# Editing a nanobody against a Mor transcription activator domain-containing protein

The target is a Mor transcription activator domain-containing protein from Campylobacterales.

Target sequence: MSVVTNKDIFEEFTRRIREDGATDDELMEEYGGMPIYVPSWNLNGRNNLIIQDFKEGLNPKALKFKYNLSLGRIYEIIKDVREPGLF

Starting nanobody, numbered sequentially along the chain: QVQLVESGGGLVQAGGSLRLSCAASGNIGRIISRGWYRQTPGSQRELVATITRDDRNPAGNTNYVDSVKGRFTISGDNAKNTVYLQMSSLKPEDTAVYYCNLAILNYETRDFENYWGQGTQVTVSS

Folding the sequences together gives this model.
Amino acid sequence: MSVVTNKDIFEEFTRRIREDGATDDELMEEYGGMPIYVPSWNLNGRNNLIIQDFKEGLNPKALKFKYNLSLGRIYEIIKDVREPGLF
Amino acid sequence: QVQLVESGGGLVQAGGSLRLSCAASGNIGRIISRGWYRQTPGSQRELVATITRDDRNPAGNTNYVDSVKGRFTISGDNAKNTVYLQMSSLKPEDTAVYYCNLAILNYETRDFENYWGQGTQVTVSS
């Protein structure tokens, strides 16, 4: 008796679309009513790396290039560790 | 775990060339970014060149600090899990410790991991 994981289901669902060109009707027949868990990444971990790199001296432009994010997103992530400019 | 081994640094006269190599081994996972950074004593670490994953560009986005554009080229060899920095027209201000970096997404932990090499000294004499 094998155990099918949520990751296995998600990977097959996406393969059906990208490789087989499955139609909406085909997907609804095969998966209708099935909850599909989409695996998530630990974005807190990414943000911690960005903060660590900033503390080691990488400026926001370097962080934007390294992580392929917008400058606005970089500034949001590092806001609590930036040098305080005002009261 | 990932290990990085840098090589190719050394002493060279101004105008000369060097090729830095960084070989990665271990469970590399999904590469987010790979590249070269440099640092002089008393200064902060500076990005030199990167190749960063972009879903809309399978080759990745290549970026350079302005001071090395046209002189340095970053490239990769996926078969050897190695990233290179070809440095040409070297100047005394390029003197620094050069670090390779690999930022990955570990598929087993679903976590982002950042790996730095130990650094290789590049010295450009005038």

However plausible they seem, all structures and binding effects here are computed, not measured.

## T52D/N106D

Q: In the starting design, our first baseline, binder Thr52 hydrogen-bonds to the backbone of target Phe65 and Lys66 and lies against Lys66, Tyr67 and Asn68. Binder Asn106 grazes target Trp41. Does T52D/N106D cost us any predicted binding?

A: Yes, a great deal, and no reliable pose emerges. Aspartate cannot donate threonine's hydrogen bond, a possible cause, though either edit could contribute.

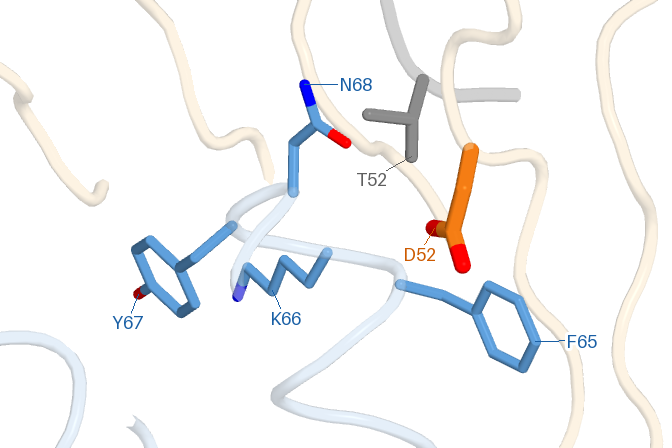
T52D beside target Phe65 to Asn68, with the old side chain gray, the new one orange and target residues blue. In every panel, a dashed line is a polar contact in that particular model; the text follows the consensus of the predictions, so the two can differ.

## T52D/R110N

Q: Besides Thr52, this candidate changes binder Arg110, which rests on target Pro39 and Trp41 and pairs backbones with Asn42. Does T52D/R110N bring stronger predicted binding than the baseline's?

A: No, it weakens greatly, leaving the pose uncertain. Both edits alter contact residues, so their effects cannot be separated.

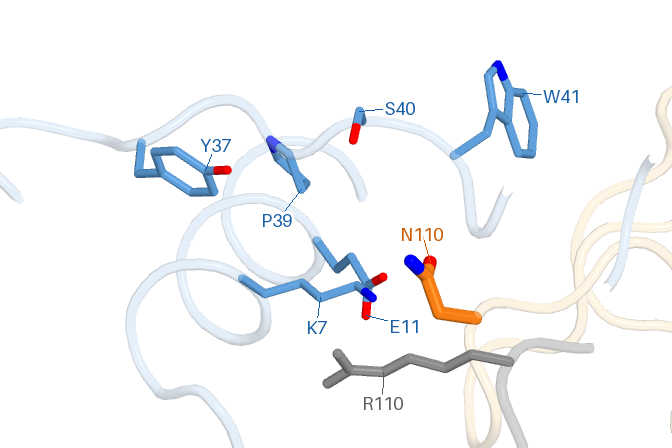
R110N near target Pro39, Ser40 and Trp41.

## R34M/A103L/I104Q

Q: Binder Ala103 brushes target Lys66, while binder Arg34 and Ile104 make no lasting contact. Does R34M/A103L/I104Q gain or lose predicted affinity?

A: It gains, becoming the baseline. Leu103 settles against target Lys66 and Tyr67, while Met34 and Gln104 stay out of contact. Binder Thr52 lets go of target Lys66, and binder Asp111 stops packing against target Asn42. Leucine's added nonpolar surface may help, but it is not tested alone.

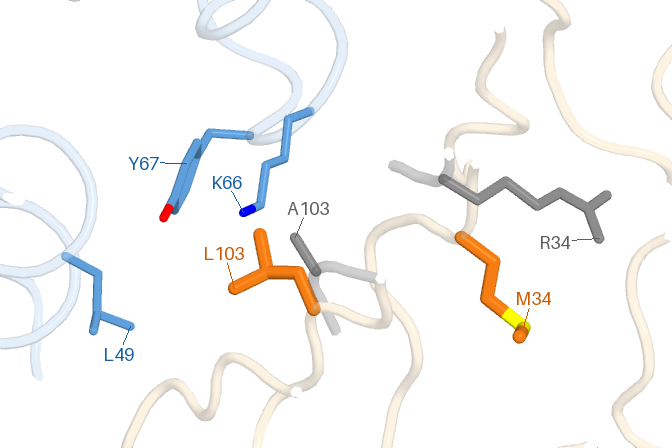
A103L and R34M with target Leu49, Lys66 and Tyr67.

## S33H/Y107W

Q: Binder Ser33 touches target Lys66 and hydrogen-bonds to its backbone; binder Tyr107 leans on target Trp41. Suppose S33H/Y107W were present. Would we expect a poorer binder?

A: Yes, a poorer one. Trp107 keeps target Trp41 and adds Lys7, but His33 touches Lys66 without the hydrogen bond. Binder Arg53 also loses its backbone bond to target Asn68. The lost bonds may outweigh the added packing.

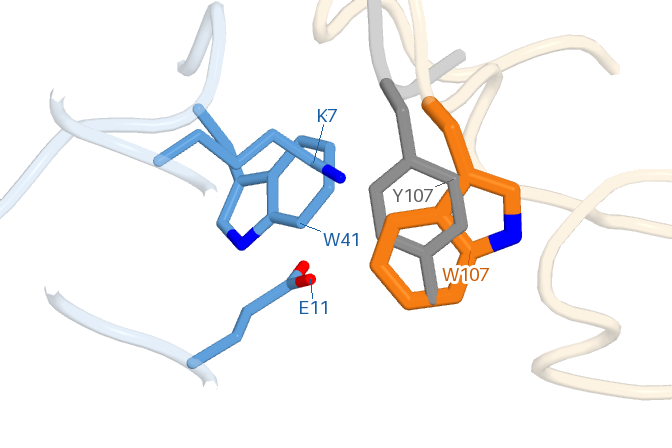
Y107W with target Lys7, Glu11 and Trp41.

## D55Y

Q: Binder Asp55, in CDR2, has no steady target contact. Does D55Y cost us any predicted binding?

A: No, it gains binding and joins the baseline. Tyr55 makes no steady contact either, and binder Arg53 loses its backbone bond to target Asn68, so the contacts do not explain the gain.

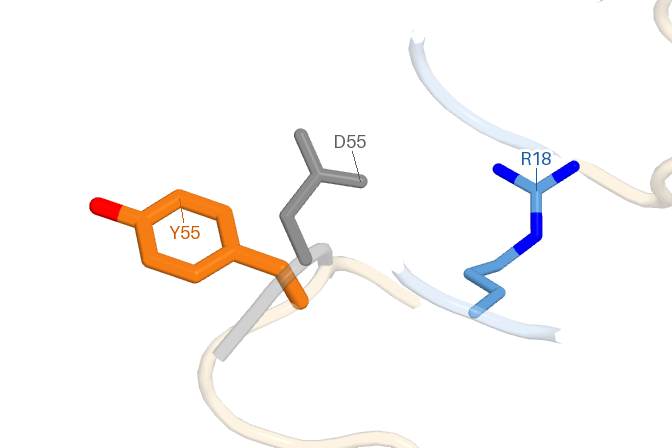
D55Y with target Arg18.

## S33P/E108P/R110K

Q: Binder Ser33 bonds to target Lys66, and the backbone of binder Glu108 to target Lys7. Binder Arg110 covers target Pro39 to Trp41 and bonds to the Ser40 and Asn42 backbones. Does S33P/E108P/R110K strengthen predicted binding?

A: No, it weakens. Both prolines lose those hydrogen bonds, Lys110 gives up target Ser40, and binder Thr52 loses target Phe65 and Asn68. Any of these losses could matter.

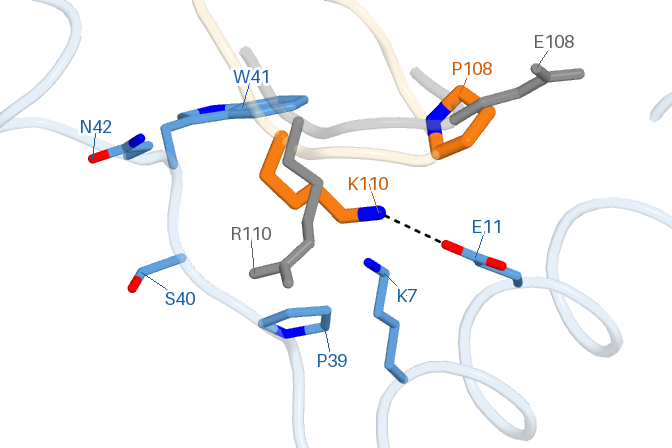
R110K and E108P with target Lys7, Glu11 and Pro39 to Asn42.

## D54T/L103E

Q: Binder Asp54 skims target Asn68, and binder Leu103 sits against target Lys66 and Tyr67. Does D54T/L103E gain or lose predicted affinity?

A: It loses heavily, with no dependable pose. Despite the nearby lysine, position 103 may need nonpolar packing more than charge, though D54T could also contribute.

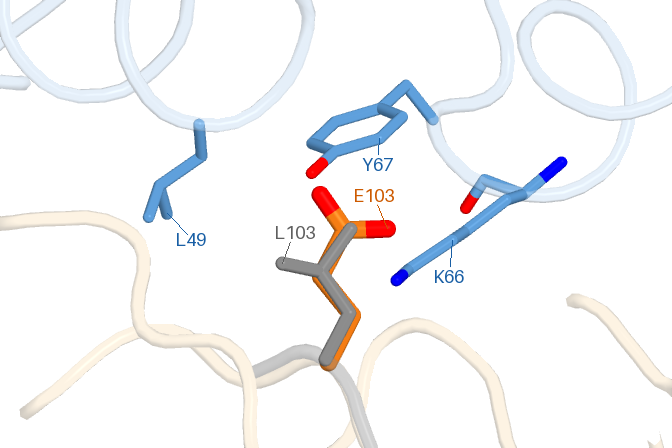
L103E overlaid on the baseline's pose, with target Leu49, Lys66 and Tyr67.

## N114L

Q: Binder Asn114 touches target Leu49 and hydrogen-bonds to Asp53 and Lys66. With N114L present, would we expect a poorer binder?

A: Yes, far poorer, and its placement is uncertain. Leucine is similar in size but lacks the amide, so it probably leaves both charged target residues without their partner.

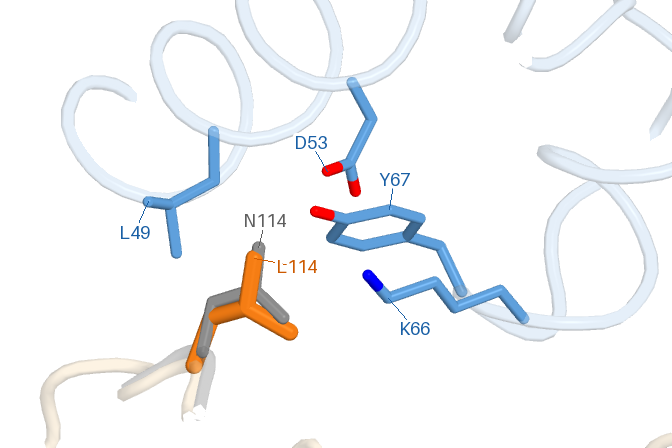
N114L overlaid on the baseline's pose, with target Leu49, Asp53, Lys66 and Tyr67.

## D54E/F112Y/E113D

Q: Binder Phe112 nestles among target Trp41, Asn42, Leu43 and Arg46. Binder Asp54 and Glu113 graze target Asn68 and Leu49, respectively. Does D54E/F112Y/E113D cost us any predicted binding?

A: No cost; binding holds, and the baseline stays. Glu54 still grazes Asn68, Tyr112 keeps only Asn42 and Arg46, and Asp113 loses contact. Binder Glu108 and Asn114 lose their bonds to target Lys7 and Asp53, respectively. New packing between binder Ile32 and target Tyr67 may compensate.

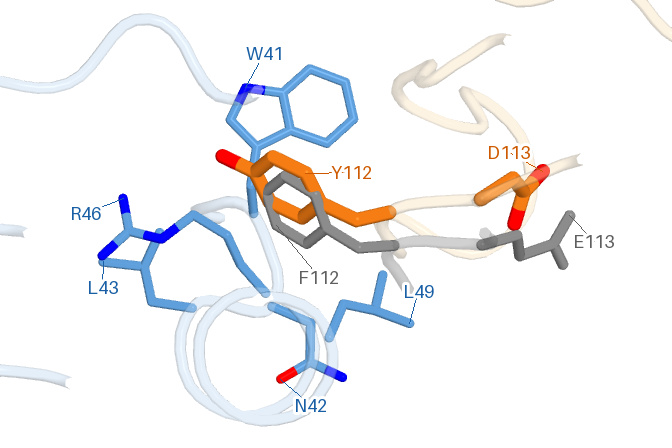
F112Y and E113D with target Trp41 to Leu43, Arg46 and Leu49.

## T52D/N106D/Y107L

Q: Binder Thr52 now bonds to the target's Phe65 backbone and touches Asn68. Binder Tyr107 rests on target Trp41, which binder Asn106 grazes. Does T52D/N106D/Y107L strengthen predicted binding?

A: No, it weakens. Asp52 only brushes Asn68, and neither Asp106 nor Leu107 holds Trp41. Losing a hydrogen bond and an aromatic contact probably hurts, in unknown proportions.

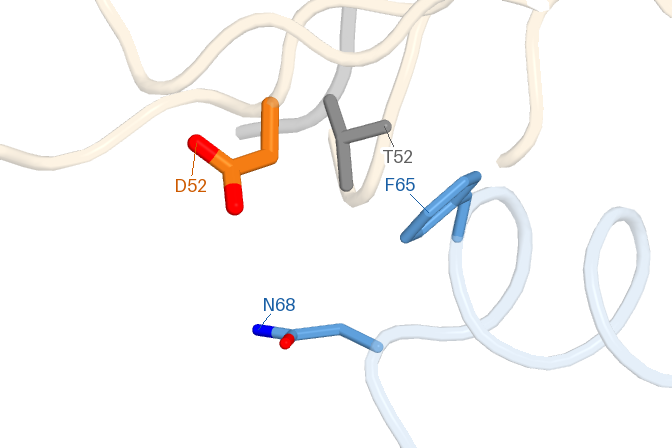
T52D with target Phe65 and Asn68.

## S33F/L105Y

Q: Binder Ser33 bonds to the target's Lys66 backbone, and binder Leu105 lies against target Trp41. Does S33F/L105Y gain or lose predicted affinity?

A: It loses a great deal, and no convincing pose forms. Phenylalanine lacks serine's hydroxyl, and either new ring might crowd the interface.

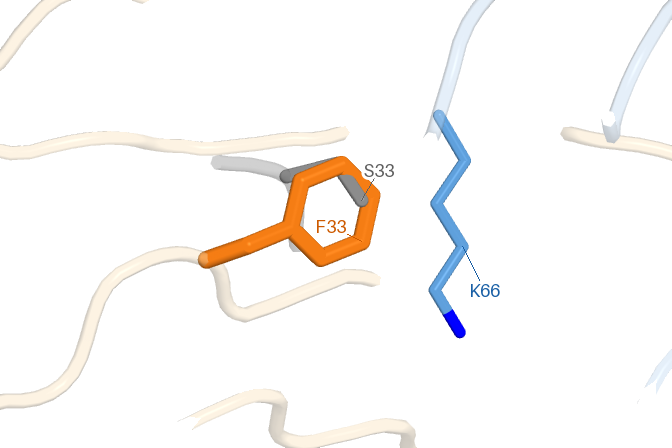
S33F beside target Lys66.

## E108R

Q: Binder Glu108 hydrogen-bonds to target Lys7 through its own backbone. Suppose E108R were present. Would we expect a poorer binder?

A: No, about as good as before, so the baseline stays. Arg108 only skims Lys7, suggesting that neither this bond nor the negative charge matters much.

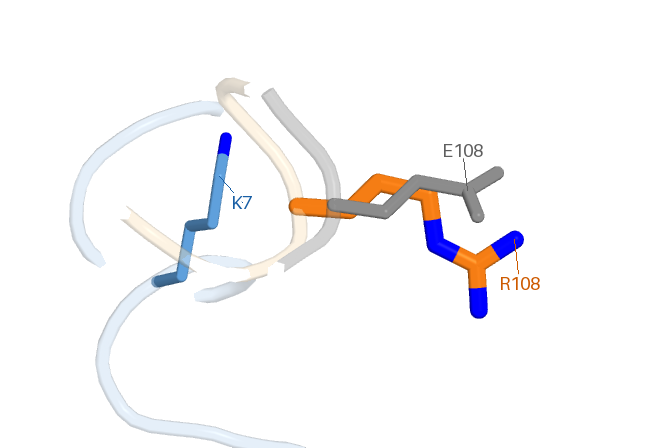
E108R beside target Lys7.

## T50R/L103K

Q: Binder Thr50 grazes target Phe65, and binder Leu103 presses on target Lys66 and Tyr67. Does T50R/L103K cost us any predicted binding?

A: Yes, a large amount, with no reliable pose. Both charges at 103 have now accompanied steep losses, consistent with a nonpolar preference, although bulky Arg50 could be responsible here.

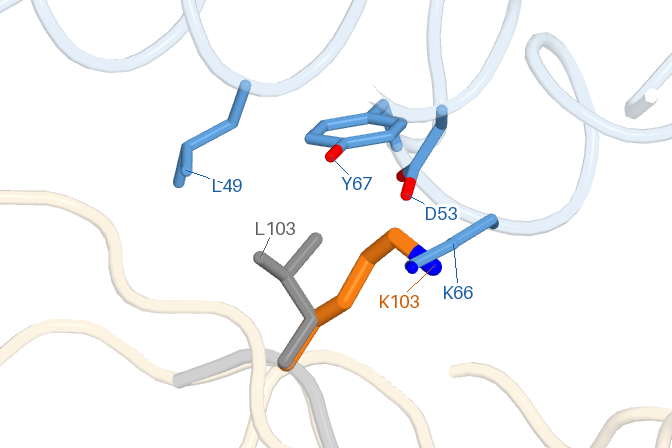
L103K overlaid on the baseline's pose, with target Leu49, Asp53, Lys66 and Tyr67.

## S33A

Q: Binder Ser33 touches target Lys66 and bonds to its backbone. Does S33A strengthen predicted binding?

A: No, it weakens. Ala33 makes only glancing contact with Lys66. Since just the hydroxyl is removed, its hydrogen bond probably matters, which also fits the losses in candidates carrying histidine, proline or phenylalanine here.

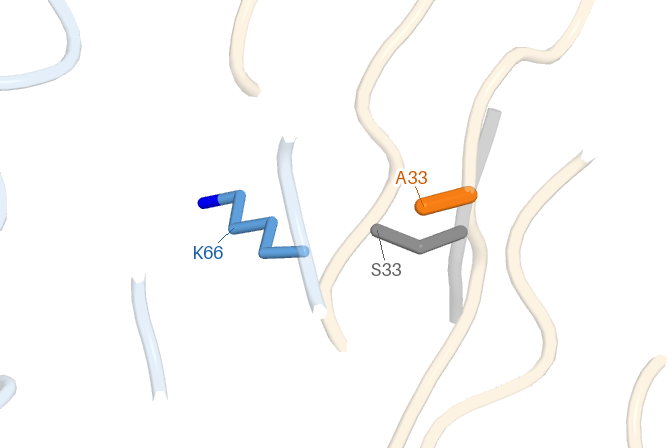
S33A beside target Lys66.

## R110Y

Q: Binder Arg110 lies along target Pro39 to Trp41 and bonds to the Ser40 and Asn42 backbones. Does R110Y gain or lose predicted affinity?

A: It loses sharply, and the pose is unresolved. Arginine's reach and hydrogen-bonding tip seem suited to this loop; candidates with asparagine or lysine here also declined, though alongside other edits.

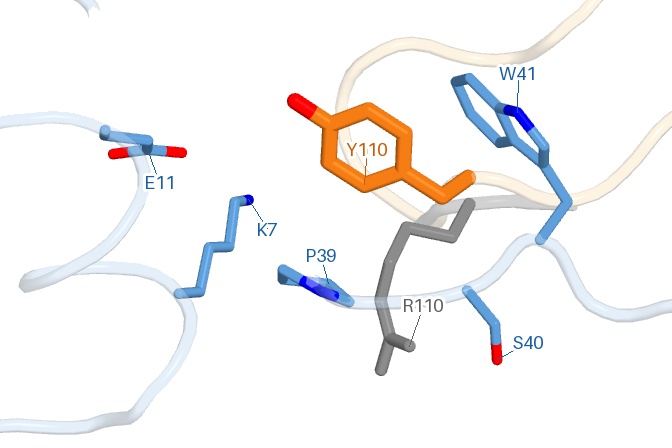
R110Y overlaid on the baseline's pose, with target Lys7, Glu11 and Pro39 to Trp41.

## R53K/L105G

Q: Binder Arg53 brushes target Asn68, and binder Leu105 rests on target Trp41. With R53K/L105G present, would we expect a poorer binder?

A: No, a better one, which becomes the baseline. Lys53 still brushes Asn68. Gly105 scarcely reaches Trp41, but binder Arg30 now lies against that ring. Removing leucine may make room for it, though neither edit is tested alone.

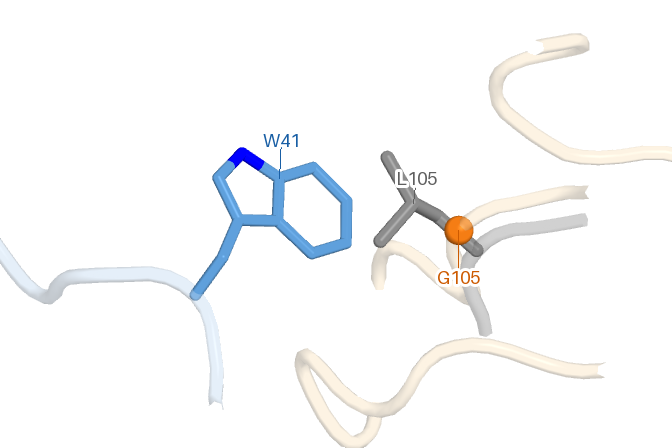
L105G beside target Trp41.

## What this target wants from a binder

The best design carries R34M/R53K/D55Y/A103L/I104Q/L105G. It is predicted to bind far better than the start, with moderate confidence in the modelled interface.

Final sequence: QVQLVESGGGLVQAGGSLRLSCAASGNIGRIISMGWYRQTPGSQRELVATITKDYRNPAGNTNYVDSVKGRFTISGDNAKNTVYLQMSSLKPEDTAVYYCNLLQGNYETRDFENYWGQGTQVTVSS

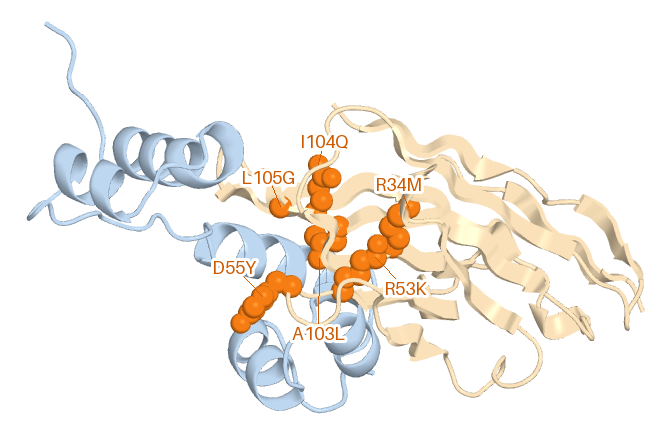
The final complex, with the target pale blue, the binder pale orange and the changed side chains as orange spheres.

Around target Phe65 to Asn68, the predictions favor small hydroxyl side chains that bond to the backbone: binder Ser33 and, less cleanly tested, Thr52. They also favor a polar amide at binder position 114, reaching target Asp53 and Lys66, and probably a nonpolar leucine at 103, against target Lys66 and Tyr67.

Around target Pro39 to Arg46, they favor binder Arg110 and aromatic rings at 107 and 112, with glycine at 105 and Arg30 against target Trp41. Binder Tyr37, Gln44, Leu47 and Asn63 add framework contacts that no candidate tests. Tyr55 is favored for reasons the contacts leave open, and position 108 tolerates a charge reversal.

The predictions argue most directly against removing the hydroxyl at binder position 33, placing tyrosine at 110 or replacing the amide at 114 with leucine. Aspartate at 52 and either charge at 103 also look unfavorable, though they appear only in combination with other edits.